User: The target is a response regulator receiver protein from Halobacteria.

Target sequence: MNDHTPDEPVDVLLIEDNPGDVRLTQEAFRATESDISFRVISDGKDAAMYFRQPEDAEPCPDLVLLDLNLPRKDGLAVLEVLEEELDYPPPVLVLSSSSAEEDITASYASAANAYLTKPDAMPEFTSMAEAIERFWIDAAQQPPAPA

Starting minibinder: PSEEEREREKREEEEELLRRLLWQRERVREVLIEFMRERGLEDYEKLLQIVEDMERYIEEFKERAKRGDVDVKEEKRKYRREVIRVIVAVIQLQ

Co-folded model of the target and the binder:
């Protein structure tokens, strides 16, 4: 799944229906200057269908940013697909709007998920993108082959 | 594939996973130290605890591997979770 080689762009998938938040997130990642392939799915049903596709039909992302505040509680539905229907789900960073929402989902989420209060202004989106670039892209890369 | 080949492939996957865990643990530690130094923050106990948990996980993985009690796919998922926890902790401390 996330066995993509270090010489390919890091593939980040954002699941978010708010166009303003999509734009801020895209801009924040563009500013990191990292080799990042950034994709967006704005409908929770489309996101669920994307993950149900065979891996060779659609590449699995290296990181998923999932907004829980999708219409019709589709954010939780996508999380359930990721946790229960996939043998090898990608890592998921869940964006939530409140600490109460975080507590509820953390009680039910698998250990593959982590939670962050959703940024609401450009400085916070920038901080999120920089931390992901620094710790996910730099720290999670596969080691070089032995000499 | 023969049974001998399947066992070799599993052993190779376990060795590769261990190599990835050790490399990534060291990278996460280096990045955390650099981050703490840049911010002038010298007491990041929460972040250091996460690194200590990763070290404990690696030692436990080695013991499970000696016993043949390793599910490589589940171990990869557990490790990725720890990296994301570091990211979240760093964001929350900024």
């Amino acid at each position: 799944m996330n066995d993509h080689t270090p010489d390919e762009p890091v593939d980040v998938l954002l699941i978010e229906d708010n166009p303003g938040d999509v734009r801020l997130t895209q801009e924040a990642f563009r500013a990191t200057e990292s080799d990042i392939s950034f994709r967006v799915i704005s409908d929770g049903k489309d996101a669920a269908m994307y993950f149900r596709q065979p891996e060779d039909a659609e590449p699995c992302p290296d990181l998923v940013l999932l907004d829980l505040n999708l219409p019709r509680k589709d954010g939780l539905a996508v999380l359930e697909v990721l946790e229960e229907e996939l043998d090898y789900p990608p890592p998921v960073l869940v964006l939530s709007s409140s600490s109460a929402e975080e507590d509820i989902t953390a009680s039910y989420a698998s250990a593959a998920n982590a939670y962050l209060t959703k940024p609401d202004a450009m400085p916070e989106f920038t901080s999120m993108a920089e931390a992901i670039e620094r710790f996910w892209i730099d720290a999670a890369q596969q080691p070089p082959a032995p000499a | 594939p023969s049974e001998e080949e399947r066992e070799r492939e599993k052993r190779e996957e376990e060795e590769e996973l261990l190599r990835r865990l050790l490399w990534q643990r060291e990278r996460v530690r280096e990045v955390l130290i650099e981050f703490m130094r840049e911010r002038g923050l010298e007491d990041y106990e929460k972040l250091l605890q996460i690194v200590e948990d990763m070290e404990r996980y690696i030692e436990e993985f080695k013991e499970r591997a000696k016993r043949g009690d390793v599910d490589v796919k589940e171990e990869k998922r557990k490790y990725r979770r720890e990296v994301i926890r570091v990211i979240v902790a760093v964001i929350q401390l900024q």

All structures and binding effects here are computed estimates, untested by experiment.

The first mutant changes the binder's Q to V at position 24 and I to V at 87. Q24 grazes target A139 and Q141, while I87, in helix 3, rests against A131, I132, F135 and W136. Harmful or helpful?

Model: Neither; the prediction is roughly neutral, so the starting design remains the current lead. V24 grazes A139, and the shorter V87 loses target F135, which binder R27 picks up. Valine seems to preserve enough hydrophobic contact.

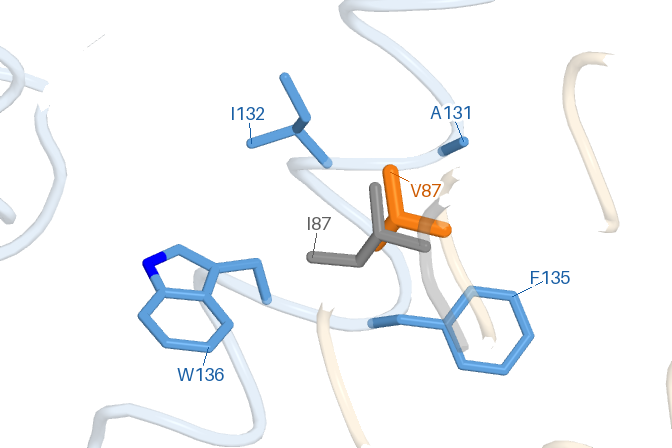
I to V at 87 (old side chain gray, new orange) with target A131, I132, F135 and W136 (blue). The close-ups each come from a single predicted structure, whose polar contacts are dashed; the description keeps to bonds found in a majority of the models.

User: Binder F35 skims target R134, and K76 has no stable partner. Would F to K at 35 with K to M at 76 bind more strongly or weakly?

Model: Predicted binding is comparable to before. K35 finds no partner, M76 meets target M1, and binder R27 engages R134 and F135, but W23 loses target P143. These changes may cancel.

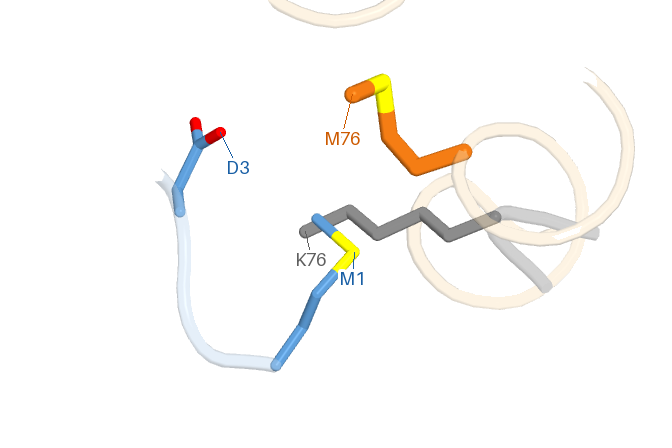
K to M at 76, with target M1 and D3.

User: Categorise R to I at 85, I to R at 91 and Q to M at 94. Binder R85 has no lasting contact, I91 sits against target L116, M128 and A131, and Q94 brushes S127.

Model: Affinity-reducing, by prediction, with no reliable bound arrangement. A charge in the hydrophobic patch around 91 is a plausible cause, though the mutations aren't separated.

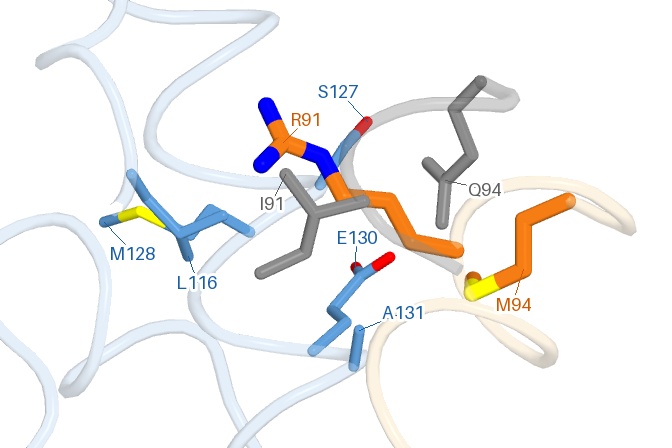
I to R at 91 and Q to M at 94, with target L116, S127, M128 and A131.

User: In helix 1, E16 hydrogen-bonds to target Q142, and W23 lies against P143 and P144. Does E to D at 16 with W to Y at 23 strengthen or weaken the complex?

Model: It is predicted to do neither. D16 loses the bond, Y23 keeps P143, and binder Q24 settles against A139. Another aromatic ring apparently serves against proline.

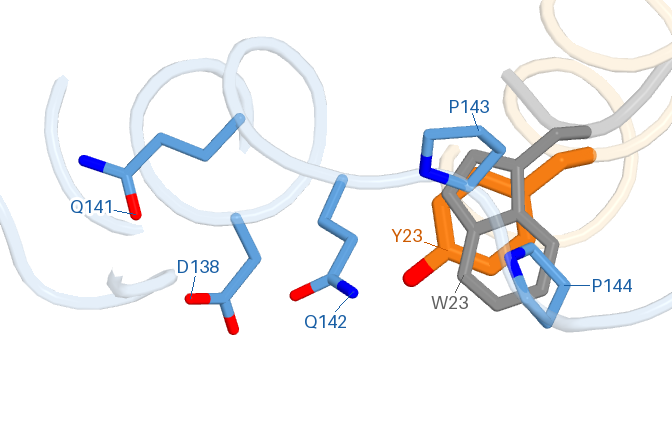
W to Y at 23, with target Q142, P143 and P144.

User: Is W to Y at 23 harmful or helpful alongside F to S at 35? These replace the rings on the target prolines and near R134.

Model: Roughly neutral in the model. Y23 shifts to target A139 and Q142, S35 has no partner, and binder R20 loses P143. Binder Q24 and R27 hydrogen-bond to the backbone of F135 and R134, respectively, perhaps offset by repulsion between R27 and R134.

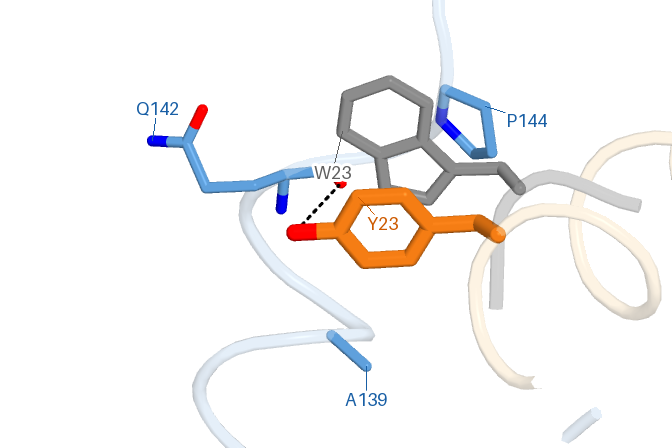
W to Y at 23, with target A139, Q142 and P144, the old binder overlaid on the new pose.

User: Binder V28 lightly touches target F135, and E38 forms a salt bridge with R134. Stronger or weaker with V to I at 28 and E to D at 38?

Model: Neither; expected binding is comparable. I28 presses against F135, while the shorter D38 loses the bridge, possibly an even trade. Binder I84 gains target L93, but both it and I87 lose W136.

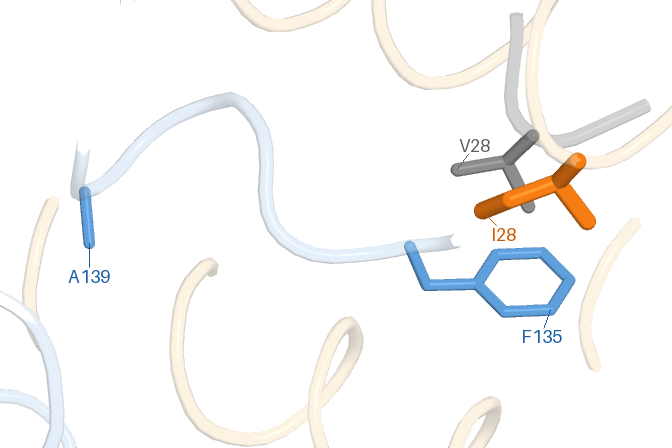
V to I at 28, with target F135 and A139.

User: How would you class E to Y at 16 with F to I at 35, replacing the residues that bond to target Q142 and skim R134?

Model: Affinity-neutral, as computed. The mutant's placement is uncertain, however, so contacts can't explain the result.

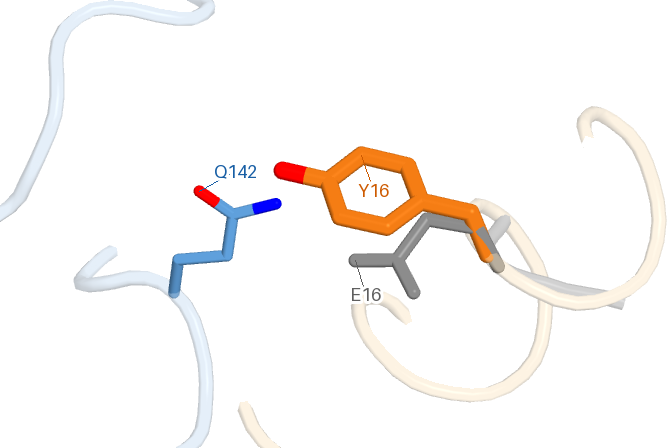
E to Y at 16, overlaid on the earlier pose, with target Q142.

User: Binder L32 and V90 both lean on target F135, and E16 bonds to Q142. Do E to L at 16, L to E at 32 and V to P at 90 strengthen or weaken the complex?

Model: They are predicted to weaken it, and no dependable pose emerges. Glutamate may suit the nonpolar F135 poorly, and proline, lacking a backbone amide hydrogen, may distort helix 3.

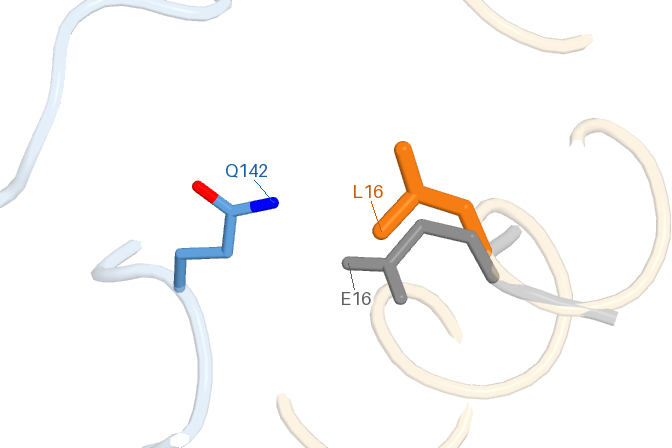
E to L at 16, overlaid on the earlier pose, with target Q142.

User: Take E to V at 34, K to D at 76 and I to D at 87. E34 grazes target R134, K76 is unpartnered, and I87 contacts A131, I132, F135 and W136. Harmful or helpful?

Model: Harmful, the prediction says, with no trustworthy placement. Burying aspartate among hydrophobic residues is probably costly, although the other mutations could contribute.

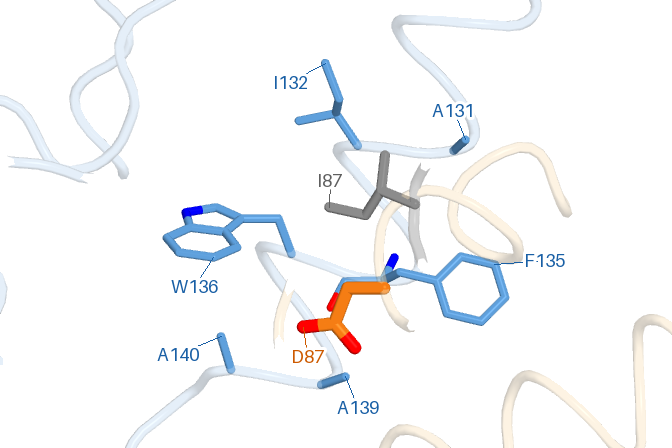
I to D at 87, overlaid on the earlier pose, with target A131, I132, F135 and W136.

User: What about Q to V at 24, I to F at 87 and Q to Y at 94? I87 occupies that same patch, while the glutamines only brush target A139, Q141 and S127. Stronger or weaker?

Model: Weaker, by prediction, and the binding geometry is unresolved. Phenylalanine may be too bulky where isoleucine and valine fit, but its effect isn't isolated.

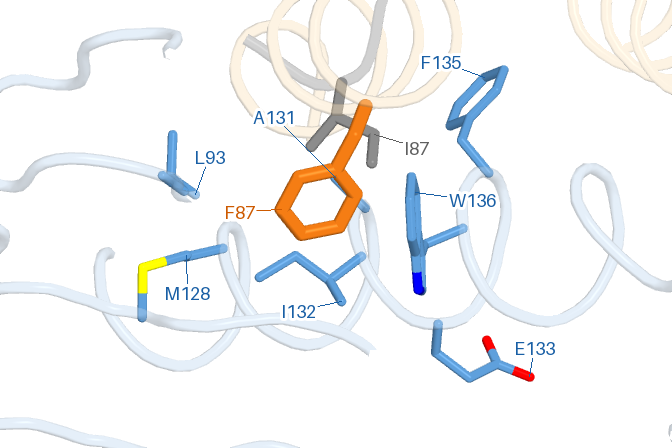
I to F at 87, overlaid on the earlier pose, with target A131, I132, F135 and W136.

User: Categorise R to Y at 77 with I to V at 87. R77 skims target P89, S110 and A111, and I87 sits in the patch by W136.

Model: Predicted affinity-neutral, so the starting design is still the current lead. Y77 lies against target Y88 and P89 and hydrogen-bonds to the S110 backbone. V87 loses W136, which may offset those gains.

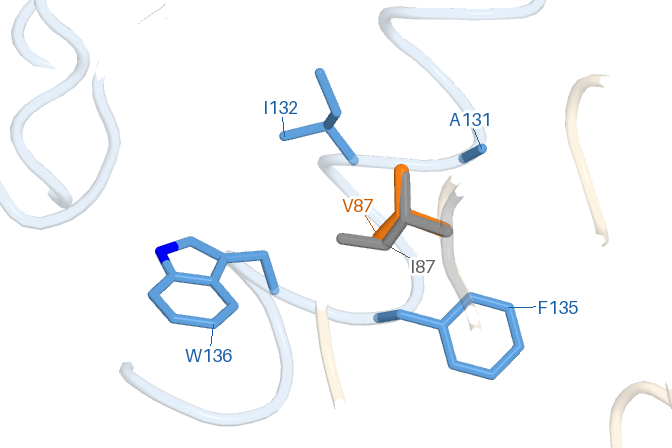
I to V at 87, with target A131, I132, F135 and W136.

User: Does F to M at 35 alone, replacing the ring that grazes target R134, strengthen or weaken the complex?

Model: Neither, in the model. The flexible methionine settles against R134 and F135, but the closer contact evidently adds little.

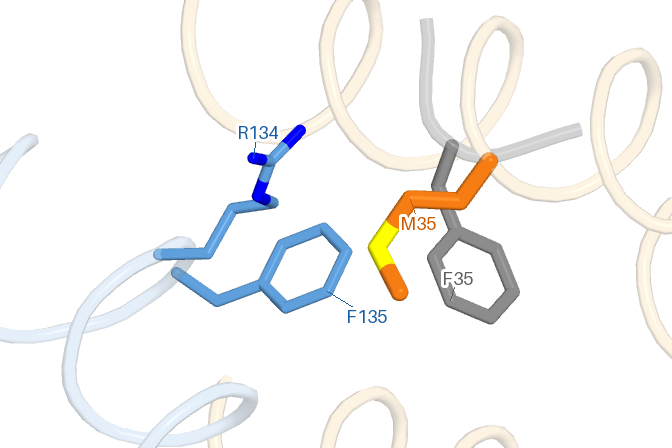
F to M at 35, with target R134 and F135.

User: In helix 3, I84 touches target P91, A114 and W136, a turn from I87 on its hydrophobic patch. Is I to L at 84 with I to V at 87 harmful or helpful?

Model: Helpful, as predicted, and this mutant becomes the current lead. L84 gives up P91 for target L63 and L93, keeping A114 and W136, while V87 retains A131, I132, F135 and W136. Leucine's different branching may reach the target's strands better, possibly with valine making room.

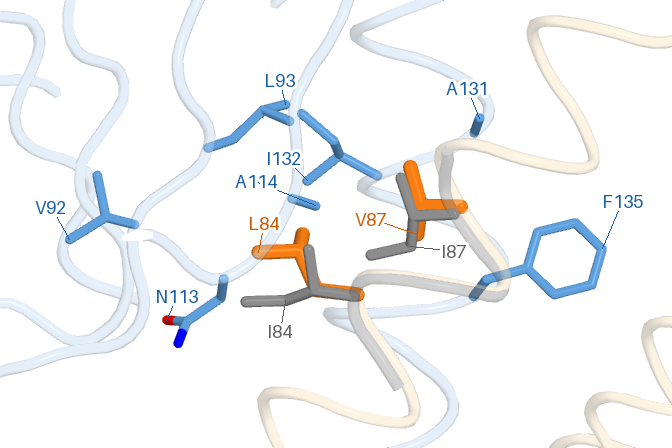
I to L at 84 and I to V at 87, with target L93, A114, I132 and F135.

User: In this lead, R20 rests on target Q142 and P143, K73 touches Y88, and K76 is unpartnered. Stronger or weaker with R to Y at 20 and K to R at both 73 and 76?

Model: Stronger, by prediction, and all three carry forward. Y20 hydrogen-bonds to the target's A140 backbone, R73 keeps Y88 and adds a salt bridge with E55, and R76 grazes M1. Binder Q24, R27 and R80 gain contacts with A140, A139 and W136, respectively, while R77 loses P89. The new polar bonds may help, but no single mutation can be credited.

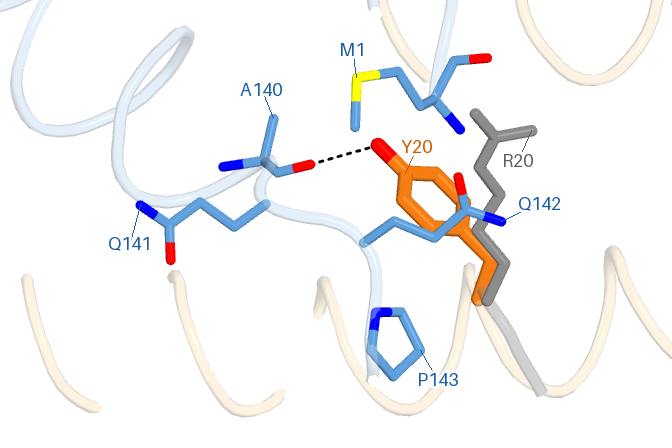
R to Y at 20, with target A140, Q142 and P143.

User: Binder Q92, near the end of helix 3, makes no lasting target contact. Categorise Q to R at 92.

Model: Affinity-enhancing in the model, so it joins the current lead. R92 forms a salt bridge with target E102 and hydrogen-bonds to the Y115 backbone. Its length and positive charge probably recruit partners that glutamine misses.

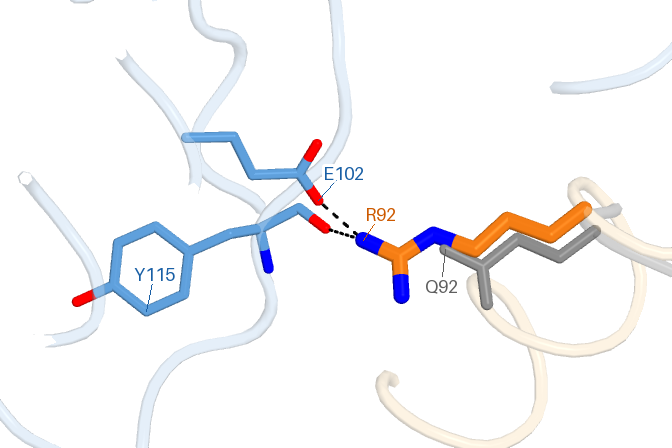
Q to R at 92, with target E102 and Y115.

User: Binder W23 now lies along target Q141, Q142, P143 and P144. Does W to R at 23 strengthen or weaken the complex?

Model: It greatly weakens the predicted complex and is dropped. R23 holds no stable contact, and binder D71 and R77 lose interactions with target Y88, though R81 gains a bond to the A112 backbone. The proline-rich loop seems to need an aromatic face, consistent with tyrosine being tolerated.

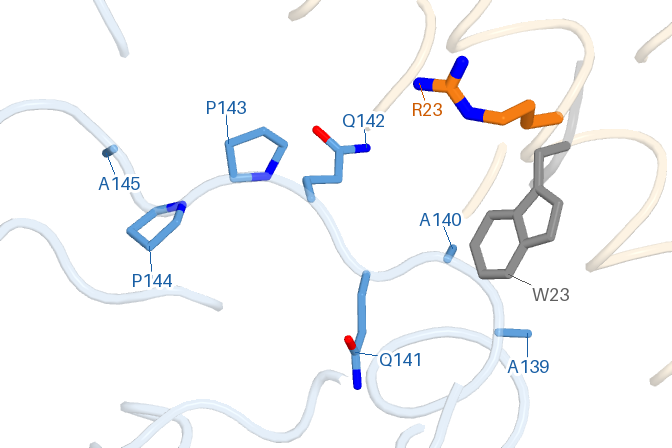
W to R at 23, with target Q141, Q142, P143 and P144.

User: Binder V31 and F35 both sit against target R134 and F135 in the current lead. Is V to E at 31 with F to W at 35 harmful or helpful?

Model: Helpful, according to the prediction, and both enter the current lead. E31 forms a salt bridge with R134 while still touching F135, and W35 contacts both. Charge pairing and a broader ring may each contribute.

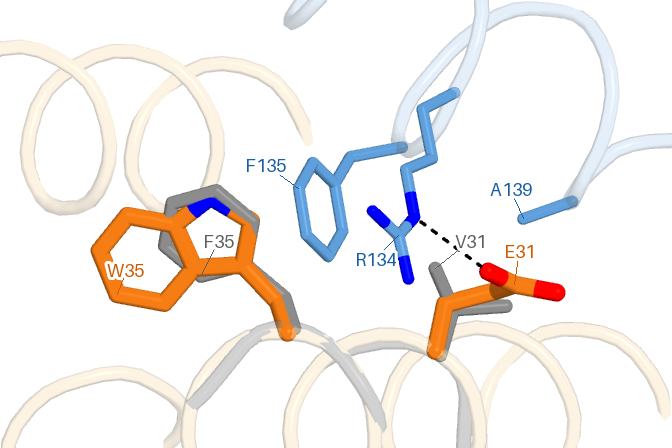
V to E at 31 and F to W at 35, with target R134 and F135.

User: Binder E16 now has no stable partner, and W23 covers target Q141, Q142 and P143. Stronger or weaker with E to Y at 16 and W to R at 23?

Model: Much weaker, as computed, so the current lead stands. Y16 reaches target P146, but R23 disengages and binder Q24 loses A140. Binder R27 trades A139 for a salt bridge with D138, and R80 gains P91. These gains apparently cannot replace the ring.

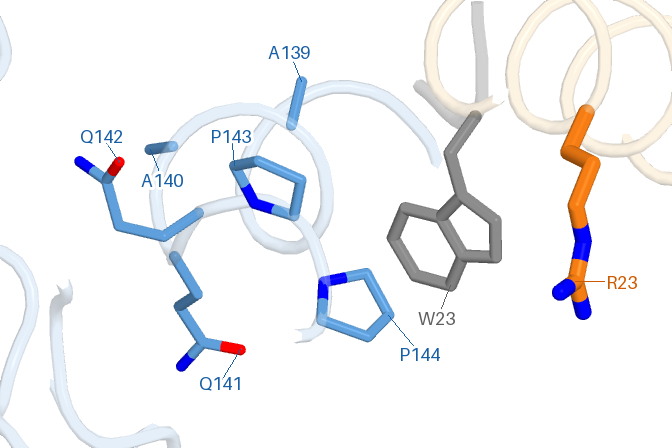
W to R at 23, with target A140, Q141, Q142 and P143.

User: Which design is best overall, and what does this target want?

Model: The best design, predicted to bind far better than the start, is: PSEEEREREKREEEEELLRYLLWQRERVREELIEWMRERGLEDYEKLLQIVEDMERYIEEFKERAKRGDVDVREERRKYRREVLRVVVAVIRLQ

It carries Y20, E31, W35, R73, R76, L84, V87 and R92, and its interface is modelled with confidence.

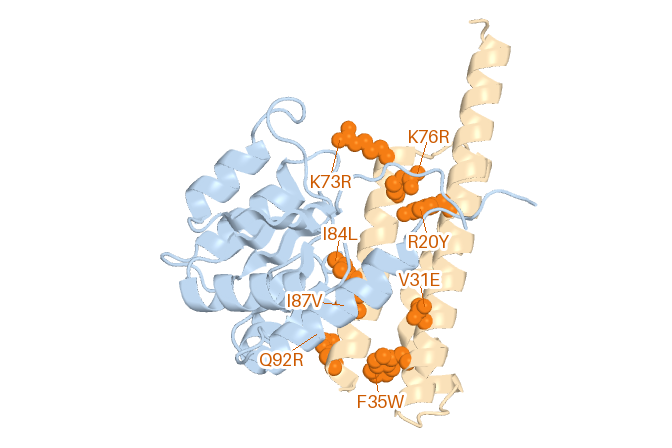
The final complex, with the target pale blue, the binder pale orange and mutated side chains as orange spheres.

The predictions favor aliphatic side chains at binder 84, 87 and 91, facing the target's strands and the helix bearing A131, F135 and W136, with nonpolar L32 and V90 against F135. Binder 23 needs an aromatic ring for the loop around P143.

Around that core, they favor complementary charges: arginine at 92 for target E102 and, with less direct evidence, arginine at 73 for E55 and glutamate at 31 for R134. Binder 35 tolerates varied side chains.

Above all, they argue against arginine at 23. Combined mutants also suggest avoiding charges at 32, 87 or 91, a bulky ring at 87, and proline at 90.